# Variants of a minibinder against a DUF4828 domain-containing protein

The target is a DUF4828 domain-containing protein.

Target sequence: MIKKMIYFLGSLITVLSSFIYLKKKKQAEKSEGLSKYQGTWFFSVSQQKQQLQITSDYTFLINGQSLGTSVVEIDEYRLVVRDQYGFYLIFSYPEQTLYDESADTSYKLLSEK

Starting binder sequence: SEELDRAAREHLSFLPNVMAIDDPEHFRPVGRRFLRGLERYEQAGPLSPEVQALVDEARARVEARLAALQ

Here is the predicted structure of the unmutated complex.
């Protein structure tokens, strides 16, 4: 069971709606260089280490558990997914952060690579 | 706007998954967060009357179940 702290709070729906429209036009671009999101990442929640795995089809697993995510947007700057309950998770690659809408919190991601 | 209505409808499309949660300790935080999402769409701007009615109905269903778990 993933603790509630990952699934807290919401965010900027209006801003995301704009970005979703613009980014749909870019989803036709090939995923060259987008494999950088895939793999194993780590972050801390209240000093407890958490694991994020991003699969080959960009599904998010938190501590091995699937969140039932679907990809909303992917480009060289960010990967936006929505979990099975409708909450957004946003991986911002330049900042190396994961924003969890359910928690209304961003976490710094560390790669094992 | 049409985009806001569409976004709200997409949020509402997750209601069956939320209502399928059997464990009260799992439902409570997810249900509360789902309600918060509905409020944010309402705060972002006026929804069409049709979408507002769907939001009102969804809110009532989640609130009734949260109340039943008190």
């Amino acid at each position: 069971m993933i603790k509630k702290m990952i699934y807290f709070l919401g965010s900027l729906i209006t801003v995301l709606s704009s970005f979703i429209y613009l980014k749909k036009k870019k989803q036709a671009e090939k995923s060259e260089g987008l494999s950088k999101y895939q793999g194993t990442w780590f972050f801390s929640v209240s000093q407890q280490k958490q694991q994020l795995q991003i699969t080959s089809d960009y599904t998010f697993l938190i501590n091995g558990q699937s969140l039932g995510t679907s990809v909303v947007e992917i480009d060289e700057y960010r990967l936006v997914v929505r979990d099975q309950y409708g909450f957004y998770l946003i991986f911002s690659y330049p900042e190396q952060t994961l924003y969890d809408e359910s928690a209304d919190t961003s976490y710094k991601l560390l790669s094992e690579k | 706007s049409e985009e806001l209505d569409r976004a709200a409808r997409e949020h509402l499309s997750f209601l069956p998954n939320v209502m399928a949660i059997d464990d009260p300790e799992h439902f409570r935080p997810v249900g509360r967060r789902f309600l918060r999402g509905l409020e944010r769409y309402e705060q972002a701007g006026p929804l069409s009357p049709e979408v507002q009615a769907l939001v009102d109905e969804a809110r009532a269903r989640v609130e009734a179940r949260l109340a039943a778990l008190q």

All structures here are computed rather than measured, as is each verdict on whether a change strengthens binding, weakens it or leaves it alone.

## 1. N17→I

With N17→I, in the binder's first helix, predicted binding is far weaker than for the starting design. The asparagine hydrogen-bonds to the backbone of target Q84 and rests against target Y85. An isoleucine side chain cannot make that bond, which may explain the loss, though the mutant has no reliable placement on the target to inspect. N17 stays.

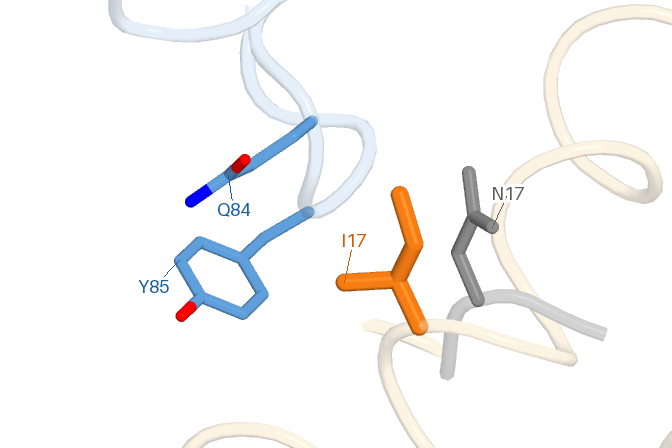
Binder N17→I beside target Q84 and Y85, with the old side chain in gray, the new one in orange and target residues in blue. Throughout, dashed lines are the polar contacts of just the one model drawn; the description keeps to bonds found in a majority of the models.

## 2. I21→M and R33→Q

Together, I21→M in a binder loop and R33→Q in the second helix are predicted to impair binding severely. In the starting design, I21 touches target Y85, while R33 lies against target F87 and S102 and hydrogen-bonds to the serine, including its backbone. The mutant yields no trustworthy complex. Either patch could be disturbed, so neither change can be singled out, and both are dropped.

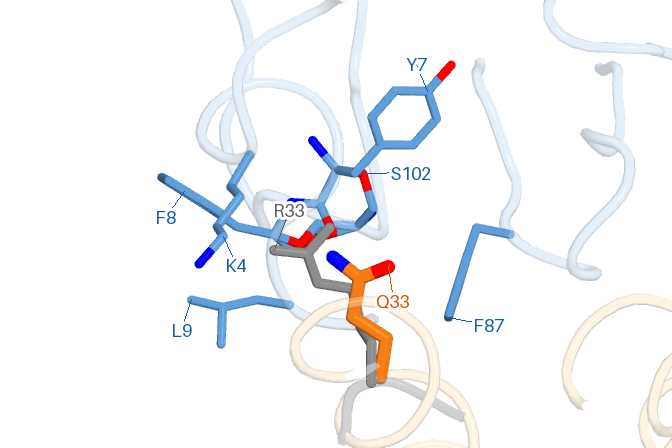
Binder R33→Q, overlaid on the earlier pose, with target F87, S102 and nearby residues including F8 and L9.

## 3. Y41→Q

Y41→Q, in the second helix, leaves predicted binding about the same. The tyrosine only grazes target R82, and the glutamine finds no lasting partner as the binder shifts position. The aromatic ring apparently contributes little here. The starting sequence remains the best design so far.

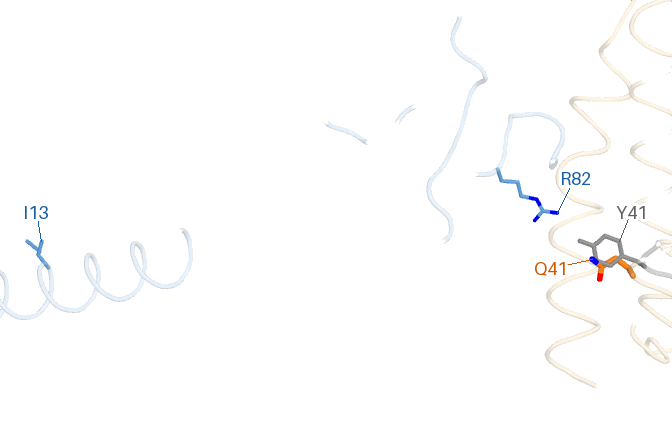
Binder Y41→Q with target I13 and R82.

## 4. H26→Y and V30→Y

This mutant carries H26→Y and V30→Y in the second helix, and its predicted binding is much weaker. Both original side chains sit against target Y85. Two bulky tyrosines may crowd the space that the target's ring occupies, but the mutant's placement is too uncertain to show this, and the changes are not tested separately. Neither is kept.

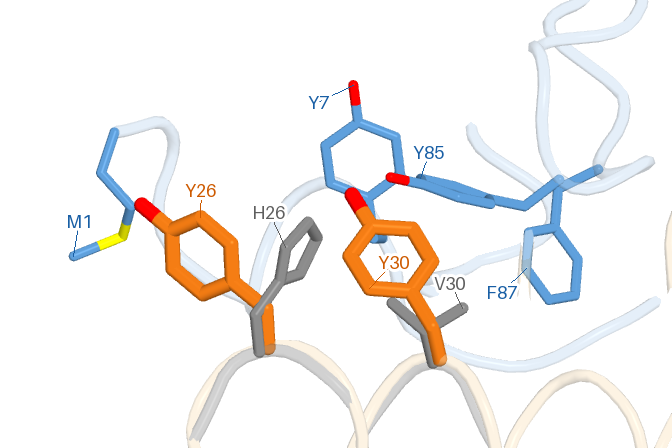
Binder H26→Y and V30→Y, overlaid on the earlier pose, with target M1, Y7, Y85 and F87.

## 5. A44→Q

Predicted binding is essentially unchanged by A44→Q, late in the second helix. Neither alanine nor the longer, polar glutamine holds a contact with the target. Elsewhere, binder E10 settles against target R82, already its salt-bridge partner, without evident benefit. The change is not carried forward.

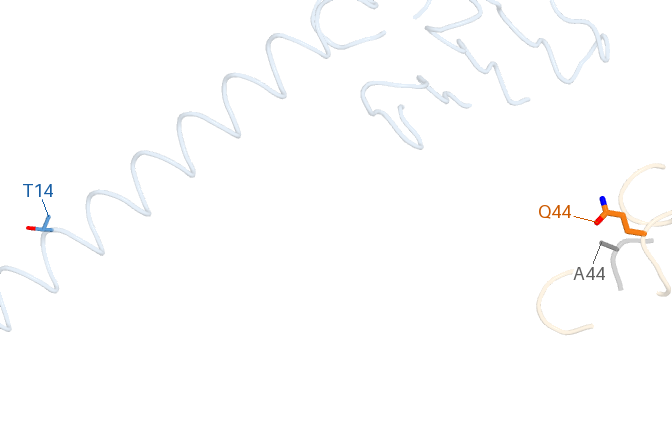
Binder A44→Q with target T14.

## 6. H11→T

H11→T, in the first helix, makes no clear difference to predicted binding. The histidine brushes target R82 and G86, and the smaller threonine brushes only R82. The binder moves, and its E10 again lies against target R82. Trading one marginal contact for another seems to cost little, and H11 stays.

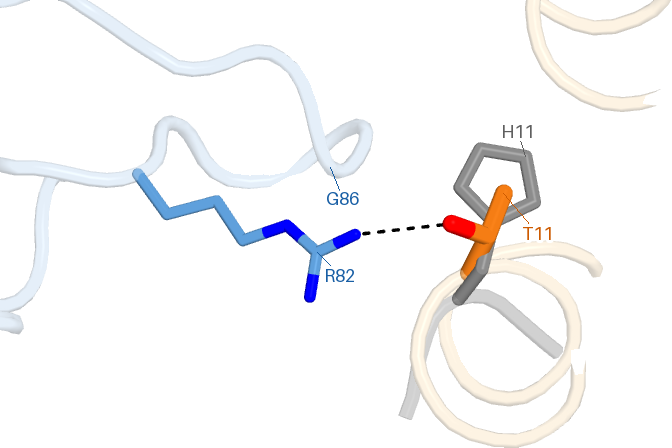
Binder H11→T with target R82 and G86.

## 7. I21→V and P29→L

Pairing I21→V in the loop with P29→L in the second helix weakens predicted binding. I21 leans on target Y85, whereas P29 has no persistent partner on the target. The shorter valine may cover the tyrosine less well, or replacing the rigid proline may alter the local backbone. With no dependable model of the bound mutant, both readings remain open. The pair is discarded.

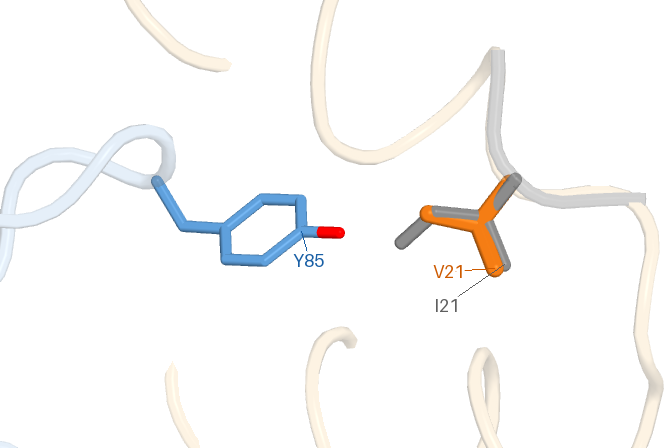
Binder I21→V beside target Y85.

## 8. R36→E

The charge reversal R36→E, in the second helix, is predicted to leave binding about level. The binder sits differently on the target, but neither arginine nor glutamate engages it consistently. Charge at this position seems to matter little in this design. The starting sequence is still the best design so far.

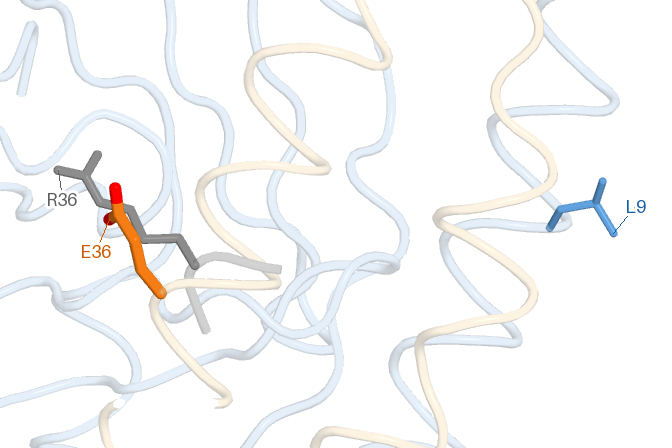
Binder R36→E with target L9.

## 9. G37→V

With G37→V, in the second helix, predicted binding is stronger. Glycine makes no stable contact, while valine reaches target F87 and E101. The binder also repositions, bringing its F34 against target F87 and its R40 into a salt bridge with target D104.

A compact hydrophobic side chain plausibly fills space that glycine leaves empty beside the target's aromatic ring. Removing a flexible glycine may steady the helix as well. This mutant becomes the best design so far, and V37 is carried forward.

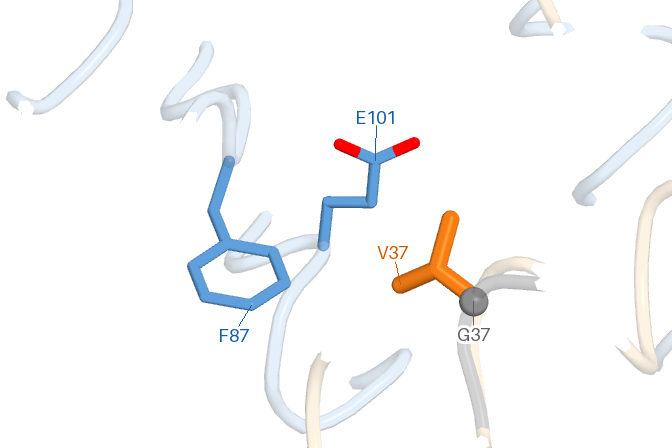
Binder G37→V with target F87 and E101, the old binder overlaid on the new pose.

## 10. R33→E and Q43→M

Adding R33→E and Q43→M to the second helix makes predicted binding far weaker than for the best design so far. There, R33 rests on target F87 and S102, and Q43 has no regular contact. The mutant cannot be placed with confidence. A glutamate at 33 could be repelled by the acidic target residues E101 and D104, although the accompanying change prevents a firm assignment. Both are dropped.

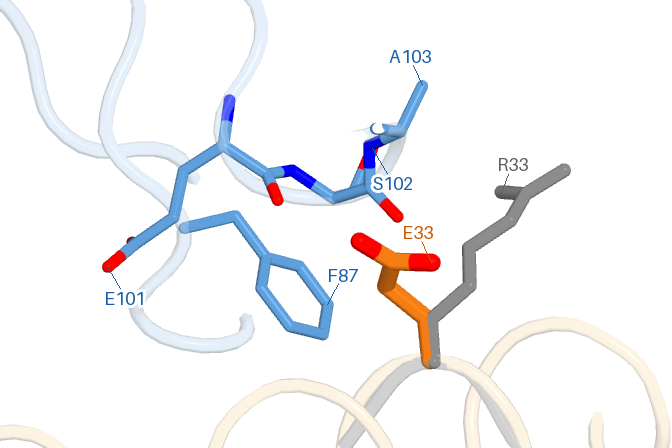
Binder R33→E, overlaid on the earlier pose, with target F87, E101, S102 and A103.

## 11. R36→I

R36→I, also in the second helix, leaves predicted binding much as it is. In the V37 design, R36 hydrogen-bonds to the backbone of target S102, and isoleucine gives up that bond without forming another contact. The bond appears dispensable, perhaps because water can satisfy the same backbone group. This agrees with the tolerance of glutamate in mutant 8. R36 is retained.

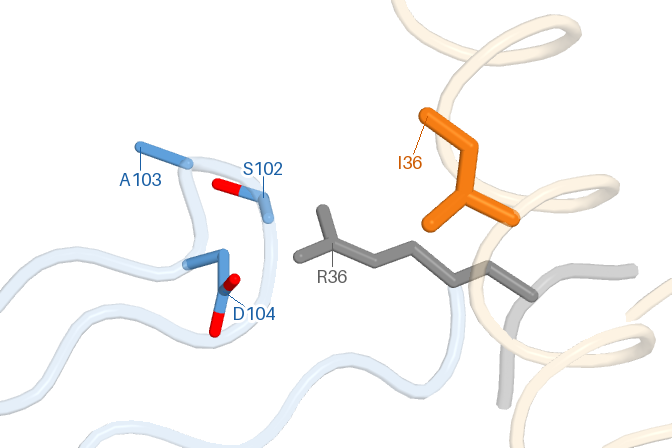
Binder R36→I with target S102, A103 and D104.

## 12. E3→Q and F14→I

Two changes in the first helix, E3→Q and F14→I, are predicted to impair binding greatly. E3 has no sustained contact with the target, but the F14 ring spreads across target R82, Q84, Y85 and G86. Branched isoleucine probably cannot cover that surface as a flat ring does. This is an inference, since no reliable complex emerges and E3→Q is present too. Neither change is kept.

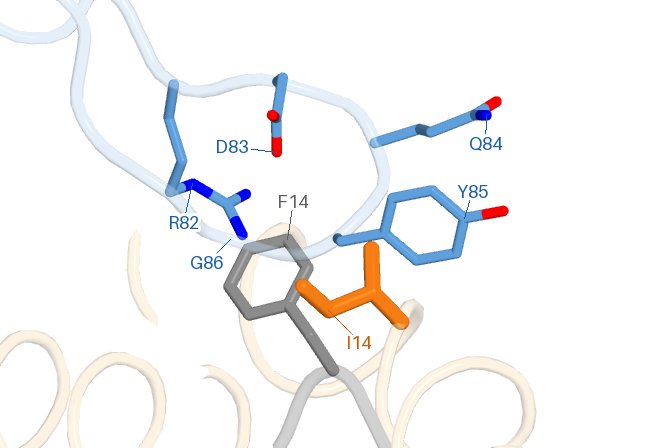
Binder F14→I with target residues R82 through G86.

## 13. F14→V and R33→L

Predicted binding is much weaker when F14→V and R33→L are made together, one in each contacting helix. Valine offers still less surface than isoleucine to replace the ring lying over target R82 and Q84 to G86. Leucine, meanwhile, puts a branched side chain where arginine meets target F87 and S102. The bound arrangement is uncertain, and the result fits a need for F14 without isolating it. The best design so far is unchanged.

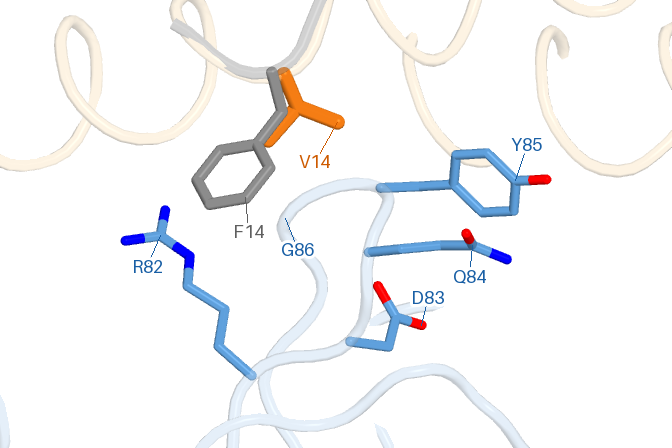
Binder F14→V, overlaid on the earlier pose, with target residues R82 through G86.

## 14. R6→M

R6→M, early in the first helix, has no appreciable effect on predicted binding. Neither side chain keeps in touch with the target, so the arginine has no interface contact to lose and the hydrophobic methionine apparently finds nothing to cover. R6 stays.

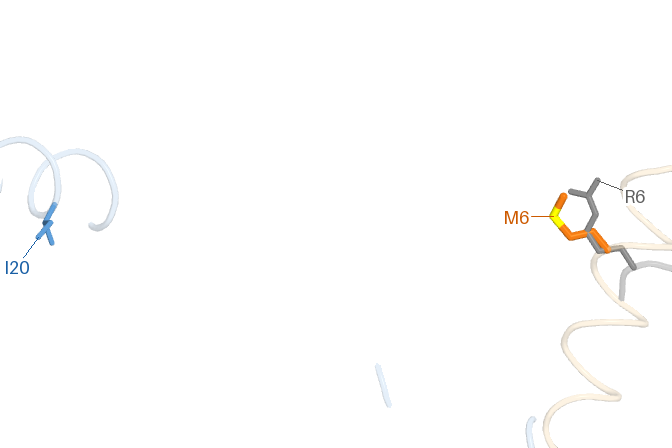
Binder R6→M with target I20.

## 15. V18→M and R40→L

V18→M in the first helix and R40→L in the second are together predicted to impair binding. V18 fits against target Y85, which the longer methionine only skims. R40 touches target L9 and forms a salt bridge with target D104, while leucine holds neither partner.

The binder shifts as well. Its H26 loses a hydrogen bond to target Y85, its F34 leaves target F87, and its V37 leaves target E101. In exchange, binder V30 meets target F87, and binder H11 and R33 hydrogen-bond to target R82 and the target E101 backbone, respectively. These gains seem not to compensate. Either change could drive the rearrangement, and both are dropped.

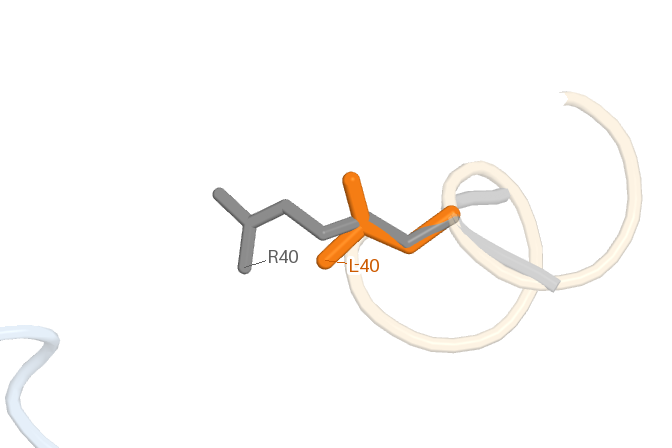
Binder R40→L, the old binder overlaid on the new pose, with no target residue near enough to draw.

## 16. R33→A and R40→K

With R33→A and R40→K in the second helix, predicted binding is far stronger. Alanine still touches target F87 and S102 despite its size. Lysine preserves the salt bridge with target D104 but no longer lies against target L9. Binder E10 also gains close contact with target R82.

These contacts do not readily explain so large a gain. One possibility is that alanine, which favors helices, makes the useful contact without a long, charged side chain to accommodate. Neither change is tested alone, however. Both are carried forward in the new best design so far.

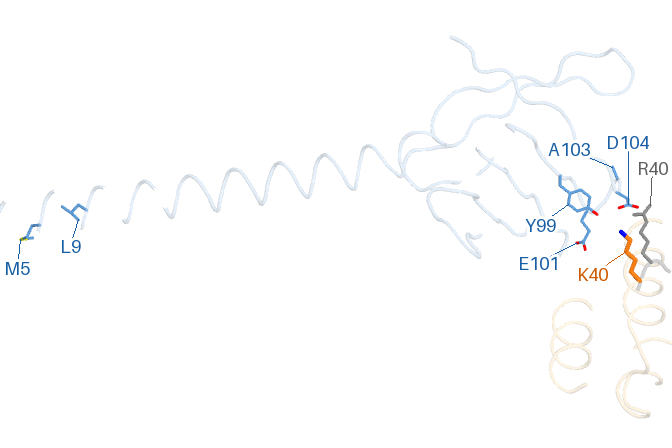
Binder R40→K with target D104 and surrounding residues including L9, Y99 and E101.

## 17. H11→F and K40→R

H11→F in the first helix, combined with the reversion K40→R in the second, is predicted to improve binding. By now H11 rests against target G86 and F87. Phenylalanine keeps these partners, and its larger, less polar ring may better suit a glycine surface beside an aromatic side chain.

Arginine at 40 maintains the salt bridge with target D104 and adds a hydrogen bond to target Y99. Elsewhere, binder R36 gains a hydrogen bond to the backbone of target E101, while binder E10 loses its close fit against target R82 but keeps the salt bridge. The gain belongs to the pair, and both changes are kept.

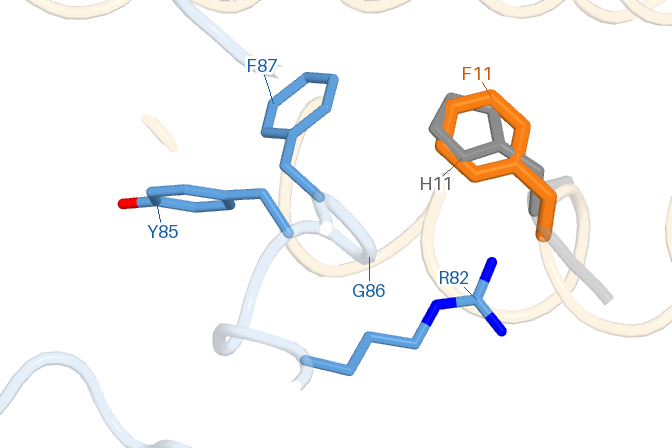
Binder H11→F with target R82, Y85, G86 and F87.

## The final design

Mutant 17 is the best overall, with a confidently modelled interface and far stronger predicted binding than the starting design. It carries H11→F, R33→A and G37→V, with position 40 back at arginine.

Final binder sequence: SEELDRAAREFLSFLPNVMAIDDPEHFRPVGRAFLRVLERYEQAGPLSPEVQALVDEARARVEARLAALQ

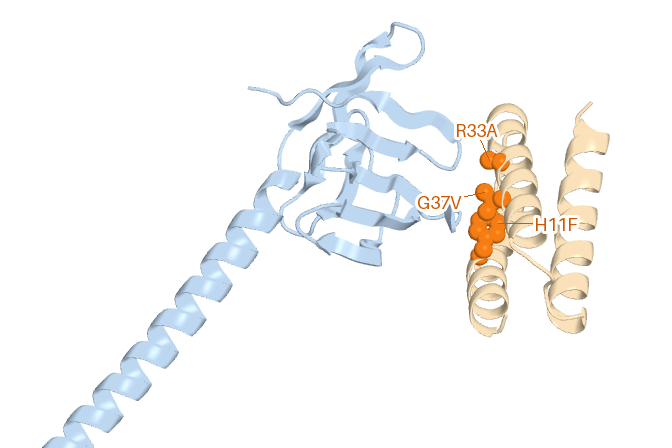
The whole final complex, with the target in pale blue, the binder in pale orange and the side chains that differ from the start as orange spheres.

## What this target wants from a binder

The predictions favor a binder that surrounds the target's aromatic Y85 and F87. Target Y85 is held by binder F14, N17, V18, I21, H26 and V30. The clearest preference is for asparagine over isoleucine at 17, probably for its hydrogen bond to the target Q84 backbone. Paired changes suggest keeping a flat ring at 14, histidine at 26 and the existing branched aliphatic side chains at 18, 21 and 30.

Around target F87, the models favor nonpolar binder residues: phenylalanine at 11 and 34, alanine at 33 and valine at 37. Only the benefit of V37 is shown by a single change. Complementary charges flank these patches, with binder E10 opposite target R82 and arginine or lysine at binder position 40 opposite target D104.

The predictions argue against shrinking binder F14, crowding positions 26 and 30, removing the positive charge at 40, or placing glutamine, glutamate or leucine at 33, although each warning rests on double mutants. The single changes tried at binder positions 6, 36, 41 and 44 are tolerated but bring no predicted gain.